# Antibody variants against a WYL domain-containing protein

Target, a WYL domain-containing protein: MLGLFKRSIESKQKIIIFYIDSDNKLTERYIRVIEIKENSILAYCFYRKQVRTFNMENILSAGKVRKKVVS

Starting antibody Fv, with its heavy and light chains each numbered sequentially: VH: QVQLVQSGAEVKKPGASVKVSCKASGYGFDDYNIHWVRQAPGQGLEWMGRIFPRINYIKYAPRLQDRVTMTRDTSTSTVYMELSSLRSEDTAVYYCARQKLVPSPDDDEEMYWGQGTTVTVSS VL: DVVMTQSPLSLPVTLGQPASISCKSSQSLLDSDGDLYLNWFQQRPGQSPRRLIYKASNRDSGVPDRFSGSGSGTDFTLKISRVEAEDVGVYYCMQVKGGTFTFGQGTRLEIK

This is the structural model for those sequences.
Amino acid sequence: MLGLFKRSIESKQKIIIFYIDSDNKLTERYIRVIEIKENSILAYCFYRKQVRTFNMENILSAGKVRKKVVS
Amino acid sequence: QVQLVQSGAEVKKPGASVKVSCKASGYGFDDYNIHWVRQAPGQGLEWMGRIFPRINYIKYAPRLQDRVTMTRDTSTSTVYMELSSLRSEDTAVYYCARQKLVPSPDDDEEMYWGQGTTVTVSS
Amino acid sequence: DVVMTQSPLSLPVTLGQPASISCKSSQSLLDSDGDLYLNWFQQRPGQSPRRLIYKASNRDSGVPDRFSGSGSGTDFTLKISRVEAEDVGVYYCMQVKGGTFTFGQGTRLEIK
């Protein structure tokens, strides 16, 4: 995961994370990573249109954004 | 087109187990929740649990968690729900349903349901 | 567990008249980003359920505009502005905020 976060910072690449929110719900977030911190990342959240902190403990998976091919 | 096709009707005796399948097609199987919902005759809907296939993330309804098991087979785009230690009150129609994770960055908010599988538990 | 309570449980309505169904949750369904995590479902006789409304007020694709949803926090309402014959069925609210989901008991809508 750290490699993908670093590439997101360097290239301003949008990535996807699967994140457990404060209500213990699995969520899907499209983000651009701004900074990697000790136990979290600072990232722009495209759905919320704002910068947010995501706790690394709650990031279950991360990946590249897949293009939706369904027209 | 999006489709969820469920396995056929089952008749079981008390104490047995049943495993219902839900085969998905027409979309990216890994990217959506699959829920299981049941409905006893003349009764309302009961949520049983959900699986998110991409990471095998599963949550069960607390009332059923000791008896229900959900699994997936990504190679066949199929989800399974197994209910053990069957009782007469487990007689119901069992539905699978696709649901986009929320919040979602995509505009695809449509929810699709399987046709239902009747499970009858009788002595 | 979040408990969802619907009222009325039975709703006879004259054709062409409005209908209103209430749903109350035992916990707030408002998330930290301001979304209300409450869905409405319709089940016509002999059919699979169909989602009508998501996030309290957004109609699903193909749902007629006579259906509308509203609410805040713990109190939610589904309205049908003019009931038509095809609206006969059972209506369910469902909370989708938490890690587990919960349906209300259902409201049976019938034409008098």
């Amino acid at each position: 995961m750290l490699g993908l976060f670093k590439r997101s910072i360097e290239s301003k690449q949008k990535i996807i994370i699967f994140y457990i929110d404060s209500d213990n719900k699995l969520t899907e977030r499209y983000i651009r990573v701004i900074e990697i911190k000790e136990n979290s990342i600072l990232a722009y959240c495209f759905y919320r249109k704002q910068v947010r902190t995501f706790n690394m403990e709650n990031i279950l998976s991360a990946g590249k954004v897949r293009k939706k091919v369904v027209s | 087109q999006v489709q969820l096709v469920q396995s056929g009707a089952e008749v079981k005796k008390p104490g047995a187990s049943v495993k219902v399948s839900c085969k998905a097609s027409g979309y990216g199987f890994d990217d959506y929740n699959i829920h299981w919902v049941r409905q006893a005759p003349g009764q309302g809907l009961e949520w049983m649990g959900r699986i998110f296939p991409r990471i095998n993330y599963i949550k069960y309804a607390p009332r059923l968690q000791d008896r229900v098991t959900m699994t997936r087979d990504t190679s066949t785009s199929t989800v399974y729900m197994e209910l053990s230690s069957l009782r007469s009150e487990d007689t119901a129609v069992y539905y699978c349903a696709r649901q986009k994770l929320v919040p979602s960055p995509d505009d695809d908010e449509e929810m699709y349901w399987g046709q239902g599988t009747t499970v009858t538990v009788s002595s | 567990d979040v408990v969802m309570t619907q009222s009325p449980l039975s709703l006879p309505v004259t054709l062409g008249q409005p209908a209103s169904i209430s749903c109350k949750s035992s916990q707030s369904l408002l998330d930290s980003d301001g979304d209300l995590y409450l869905n409405w479902f319709q089940q016509r006789p002999g059919q699979s359920p169909r989602r009508l409304i998501y996030k309290a007020s957004n109609r699903d694709s193909g749902v007629p505009d006579r259906f509308s949803g509203s609410g805040s926090g713990t109190d939610f309402t589904l309205k049908i502005s003019r009931v038509e014959a095809e609206d006969v069925g059972v209506y369910y609210c469902m909370q989708v905020k938490g890690g587990t989901f919960t349906f209300g008991q259902g409201t049976r809508l019938e034409i008098k």

All structures and binding changes described here are computed predictions, and none has been checked by experiment.

## Heavy CDR-H1, CDR-H2 and neighbouring loops

How does heavy D31→K alter the way the antibody recognises the target?

Prediction: Recognition worsens sharply. The CDR-H1 aspartate lies at the edge of the interface, just reaching target R66. Lysine puts a positive charge near that arginine, so repulsion is a plausible cause, although the mutant has no reliable modelled position. The starting design remains the current lead.

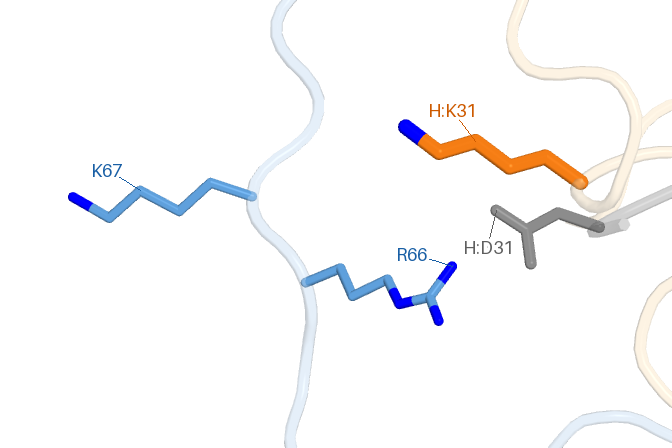
Heavy D31→K overlaid on the lead's pose near target R66 and K67, with the old side chain gray, the new one orange and target residues blue. Only one of the repeated predictions is pictured each time, with dashes for its possible hydrogen bonds; the text follows the consensus of the predictions, so the two can differ.

Would swapping the current lead for heavy R54→V + heavy K59→Q + light D33→V improve binding?

Prediction: No, it is a large setback. In the lead, heavy R54 rests against target F18, close to the like charge of target R66, and heavy K59 grazes target N24. Light D33 forms salt bridges with target R29, R48 and R52, which valine cannot do. That loss is a likely contributor, but the substitutions come together and the mutant's placement is uncertain.

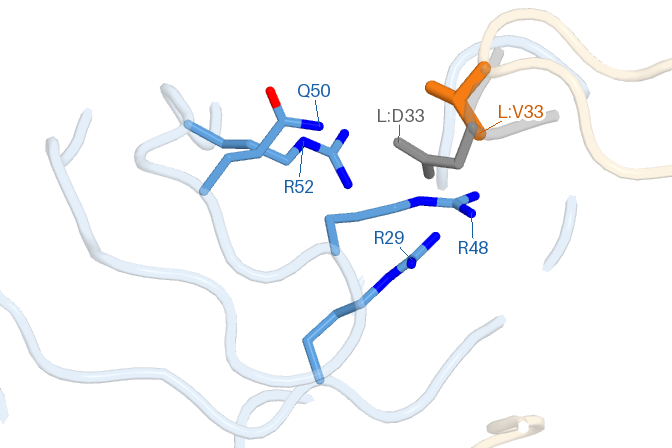
Light D33→V beside target R29, R48, Q50 and R52.

What is the net effect on binding of heavy Y57→R + heavy P103→A + heavy D106→N?

Prediction: A large net loss. Heavy Y57 covers the hydrophobic target residues I20, L26 and L60, while heavy P103 sits against target T27 and Y47. Arginine probably suits that nonpolar patch poorly. Neutralising heavy D106 could ease repulsion from target E28, but with no dependable model of the complex, the separate effects remain unknown.

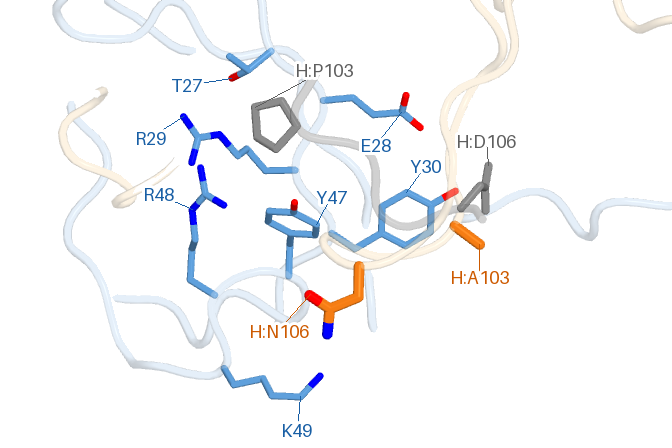
Heavy P103→A + heavy D106→N overlaid on the lead's pose near target T27, E28, Y30 and Y47.

Does heavy R50→M + heavy F52→I + light G98→Y make the antibody stick better?

Prediction: No, it makes binding worse. Heavy F52 lies against target F18 and L26, whereas heavy R50 only brushes target L26 and light G98 skims target D23 and K25. Losing the aromatic ring at heavy 52 may loosen the hydrophobic packing, but the bound arrangement is unresolved and no substitution is isolated.

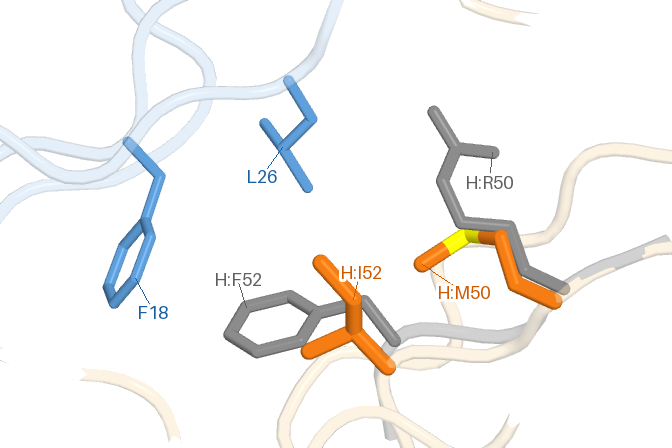
Heavy F52→I + heavy R50→M superimposed on the lead's pose beside target F18 and L26.

## Heavy CDR-H3 and the flanking aspartates

What is the expected effect of heavy V102→G on binding?

Prediction: It is expected to diminish binding. The valine makes a backbone hydrogen bond to target K25. Glycine keeps the backbone atoms but allows many more conformations, so the loop may hold its binding shape less readily. No trustworthy structure of the mutant is available to check this.

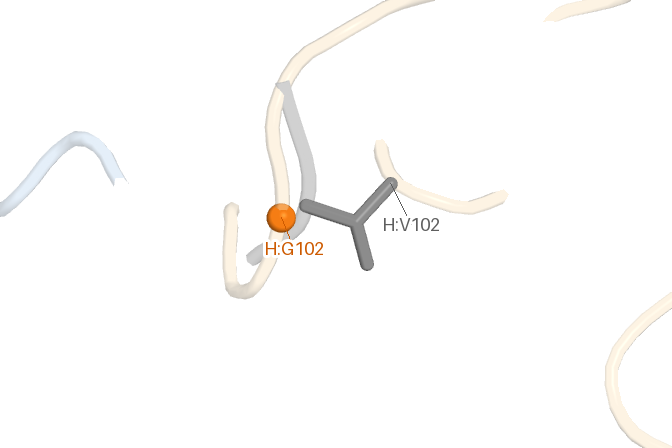
Heavy V102→G, with no target residue near enough to be drawn.

Would you expect heavy P103→L to help the antibody engage the target?

Prediction: No, it should hinder engagement. Proline fits against target T27 and Y47. Leucine is also nonpolar, but its branched shape may fit this surface less well. The mutant cannot be placed with confidence, so the cause stays uncertain.

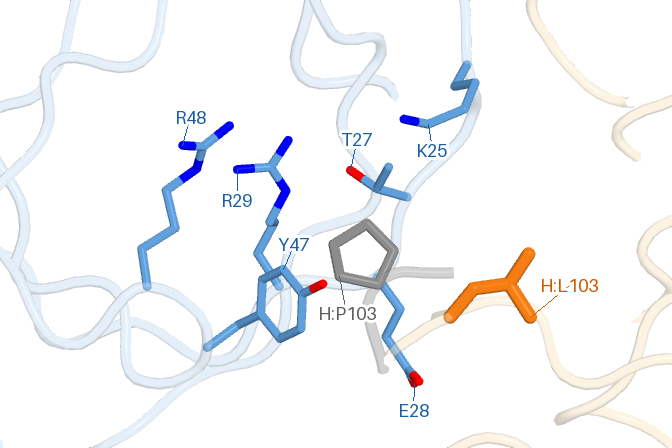
Heavy P103→L among target T27, E28, R29 and Y47.

How does light D31→Y alter recognition of the target?

Prediction: Recognition is essentially unchanged. This CDR-L1 aspartate makes only glancing contact with target R48. Tyrosine hydrogen-bonds to target D21 and lies against target D21 and K25. New hydrogen bonds also link light S32, D33 and V96 to target R48, Y47 and K25, respectively. However, light D33 loses its salt bridges with target R29 and R48. The gains and losses appear to cancel, and the substitution is not kept.

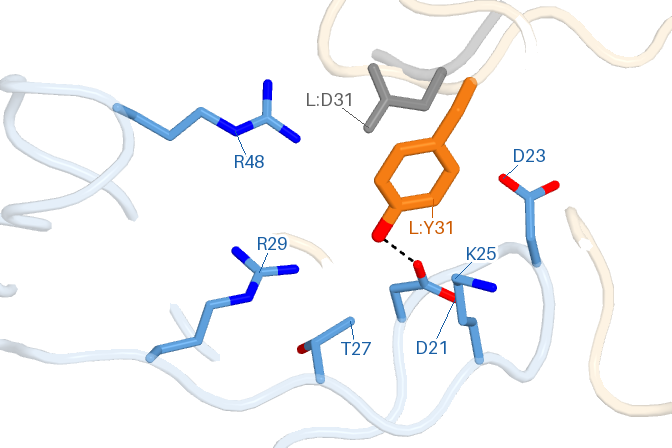
Light D31→Y near target D21, K25, R29 and R48.

Would replacing the current lead with the heavy D31→R mutant improve binding?

Prediction: No, it is a setback. Like lysine, arginine reverses the charge next to target R66 and leaves the complex poorly defined. The predicted penalty is smaller than with lysine, but both suggest that positive charge is unwelcome here.

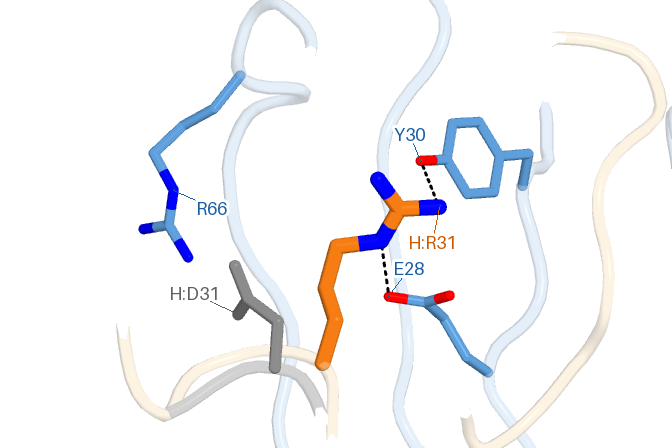
Heavy D31→R with target E28, Y30 and R66.

What is the net effect on binding when the current lead takes heavy V102→P?

Prediction: A net gain. In place of valine's backbone hydrogen bond to target K25, proline nestles against that lysine and forms a backbone-to-backbone hydrogen bond with target E28. Heavy P105 shifts from target Y30 to Y47. Proline's restricted backbone may hold the loop in register with the target strand, which would also fit the glycine result. This mutant becomes the current lead.

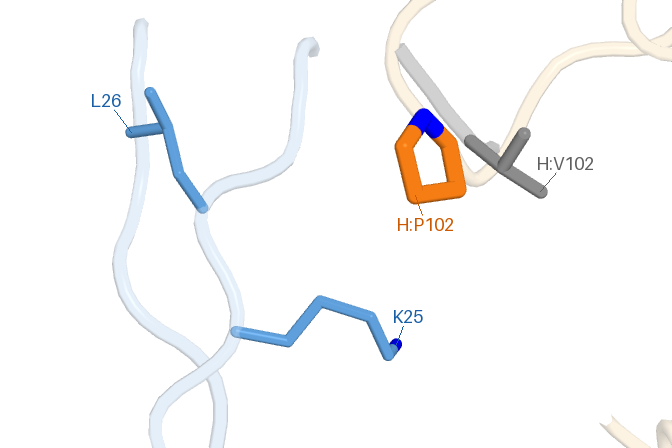
Heavy V102→P beside target K25 and L26.

Does heavy K100→N make the antibody hold the target more tightly?

Prediction: No, binding becomes much worse. The lysine forms a salt bridge with target E28. Asparagine is shorter and neutral, and the mutant finds no convincing bound position. Removing the positive charge may also leave the repulsion between heavy D106 and target E28 less well offset.

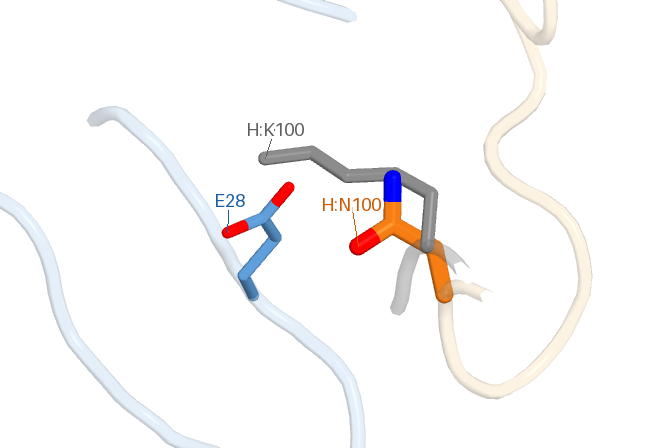
Heavy K100→N overlaid on the lead's pose beside target E28.

What effect should heavy P103→Y have on binding?

Prediction: It should have little or no effect. Tyrosine covers the same target residues as proline does in the current lead: T27, R29 and Y47. Heavy S104 gains a hydrogen bond and packing with target E28, and heavy D31 meets target K68. These gains may compensate as heavy K100 loses its salt bridge and heavy P105 leaves target Y47. The lead keeps its proline.

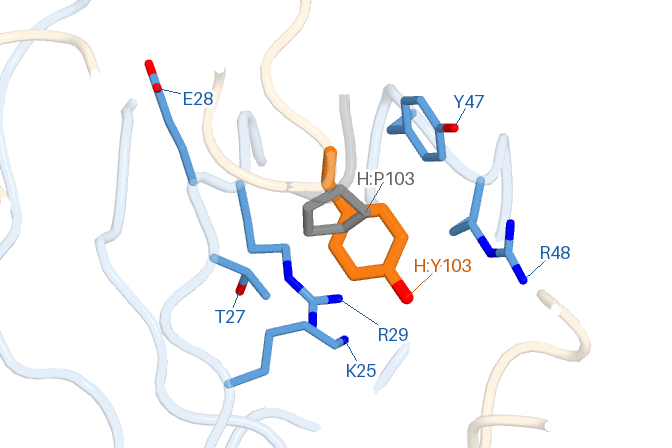
Heavy P103→Y among target T27, E28, R29 and Y47.

Would you expect heavy P102→W to help engagement?

Prediction: No, it should hinder engagement severely. Tryptophan gives up both the packing against target K25 and the backbone hydrogen bond with target E28, merely skimming target L26, T27 and E28. Heavy P105 also loses contact with target Y47. Backbone geometry seems to matter more here than side-chain size.

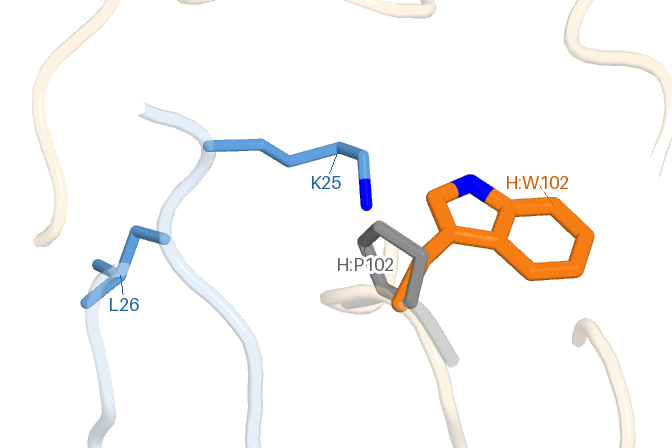
Heavy P102→W beside target K25 and L26.

## The charged rim and the loops within it

How does heavy D31→L + heavy R50→N + light G98→H change recognition?

Prediction: Recognition worsens greatly. In the current lead, heavy D31 forms a salt bridge with target R66, which leucine cannot supply. Heavy R50 has only marginal contact with target L26, as does light G98 with target D23 and K25. The lost charge is a reasonable suspect, but the mutant's position is uncertain and any of the substitutions could contribute.

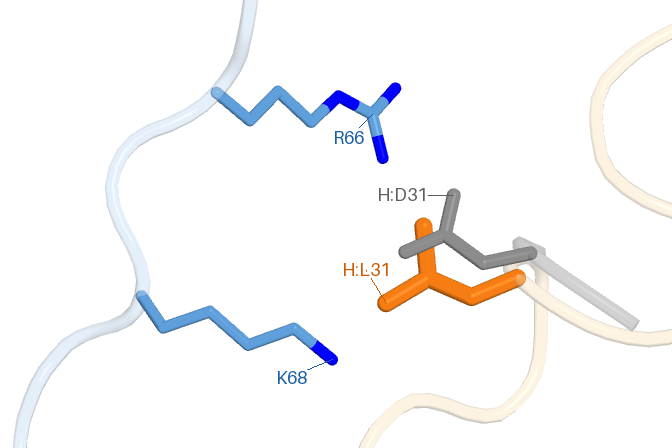
Heavy D31→L superimposed on the lead's pose near target R66 and K68.

Would the heavy D31→N mutant be an improvement on the current lead?

Prediction: No, it is a setback. Asparagine keeps roughly the shape of aspartate but drops its charge, and the salt bridge with target R66 gives way to faint contacts with target E28 and R66. Together with the lysine and arginine mutants, this points to a preference for negative charge.

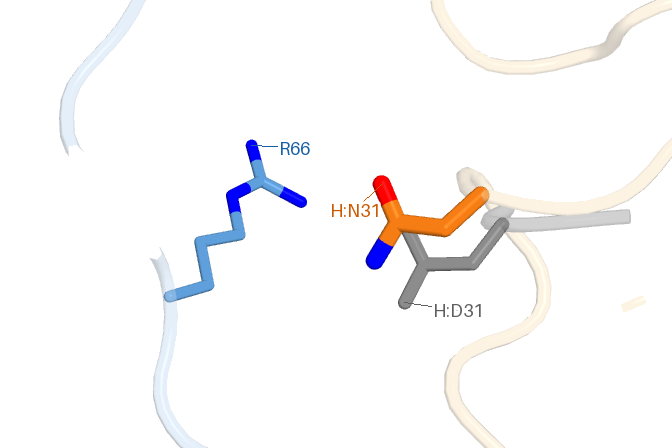
Heavy D31→N beside target R66.

What is the net effect of light D35→Y on binding?

Prediction: A large net loss. The CDR-L1 aspartate pairs with target R48, whereas tyrosine only grazes target Y47. Farther away, heavy L101 gains contact with target T27, but heavy K100 loses its salt bridge to target E28. The bulky ring may therefore disturb how the loops sit, beyond removing a local charge pair.

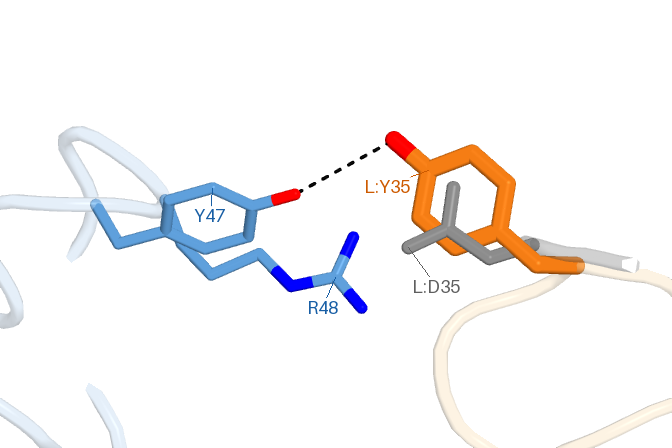
Light D35→Y near target Y47 and R48.

Does heavy P103→S make the antibody stick better to the target?

Prediction: No, it makes binding much worse. Small, polar serine replaces a ring that rests on target T27, R29 and Y47, and no well-defined complex emerges. Lost packing may matter in this lead, since tyrosine preserves those contacts and is tolerated. The leucine result shows that size alone is not the explanation.

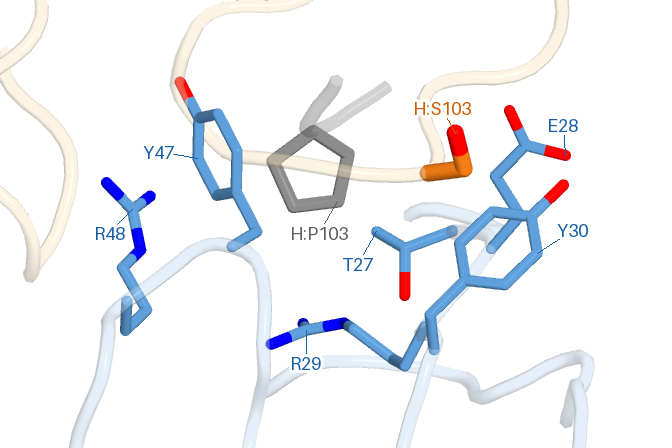
Heavy P103→S overlaid on the lead's pose near target T27, R29 and Y47.

What is heavy R50→Q expected to do to binding?

Prediction: It is expected to enhance binding. The CDR-H2 arginine scarcely reaches target L26, and glutamine makes no consistent target contact. Elsewhere, light D33 settles against target Y47, while light D35 loses its salt bridge with target R48, so that bridge appears dispensable. These contacts do not explain the gain. The mutant becomes the current lead, carrying heavy V102→P + heavy R50→Q.

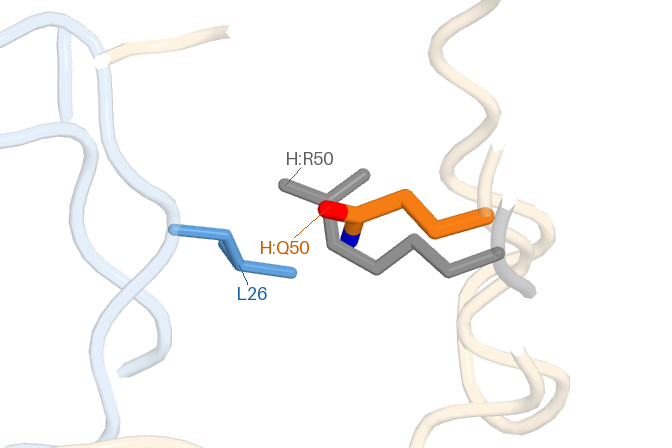
Heavy R50→Q beside target L26.

Would you expect heavy P103→G + light Y37→D + light G98→F to help the antibody engage the target?

Prediction: Yes, it should help. Light D37 forms a salt bridge with target K25, which the tyrosine only brushed. Light F98 grazes target D23, where glycine skimmed both D23 and K25. Heavy G103 surrenders proline's packing, but neighbouring heavy S104 gains a backbone-to-backbone hydrogen bond with target E28 and lies against target E28 and Y30.

Light D31 also escapes the like charge of target D21, although the salt bridges from light D33 to target R52 and from light K97 to target D23 disappear. The new charge pair and a reseated CDR-H3 may outweigh these losses, but no substitution can be credited alone. All three are carried forward.

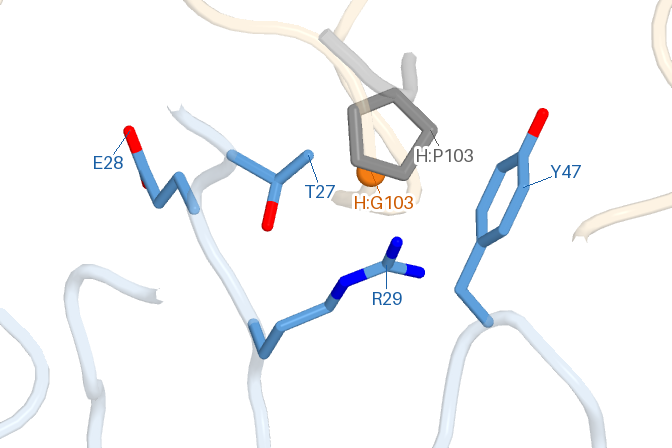
Heavy P103→G among target T27, E28, R29 and Y47.

## The whole interface

The best design combines heavy R50→Q + heavy V102→P + heavy P103→G + light Y37→D + light G98→F, and it is predicted to bind far better than the starting design.

Its sequences: VH: QVQLVQSGAEVKKPGASVKVSCKASGYGFDDYNIHWVRQAPGQGLEWMGQIFPRINYIKYAPRLQDRVTMTRDTSTSTVYMELSSLRSEDTAVYYCARQKLPGSPDDDEEMYWGQGTTVTVSS VL: DVVMTQSPLSLPVTLGQPASISCKSSQSLLDSDGDLDLNWFQQRPGQSPRRLIYKASNRDSGVPDRFSGSGSGTDFTLKISRVEAEDVGVYYCMQVKFGTFTFGQGTRLEIK

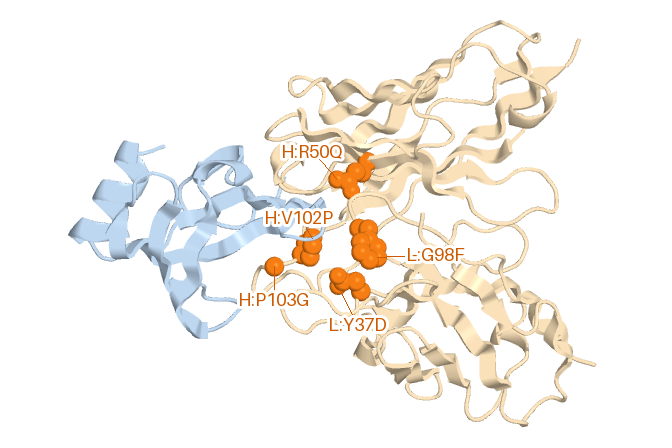
The whole final complex, with the target pale blue, the antibody pale orange and the side chains that differ from the start as orange spheres.

The predictions favor aromatic and aliphatic side chains over the hydrophobic patch of target F18, I20, L26 and L60, supplied here by heavy F52, I55, Y57 and L101. Support for this comes from modelled contacts and combined substitutions, so their individual weights are unknown. Nearby, glutamine is preferred to arginine at heavy 50.

Along the target strand containing E28, they favor a CDR-H3 that pairs backbone to backbone through heavy P102 and S104, with heavy K100 supplying a positive charge. Around the rim, they favor acidic residues facing the target's basic ones: heavy D31 with target R66, heavy E109 with target K68, light D33 with target R29 and R48, and light D31 and D37 with target K25.

The predictions argue against neutral or positive residues at heavy 31, asparagine at heavy 100, glycine or tryptophan at heavy 102, and tyrosine at light 35. Heavy 103 appears to depend on context: leucine and serine are disfavored, tyrosine is tolerated, and glycine is supported only alongside its two light-chain partners.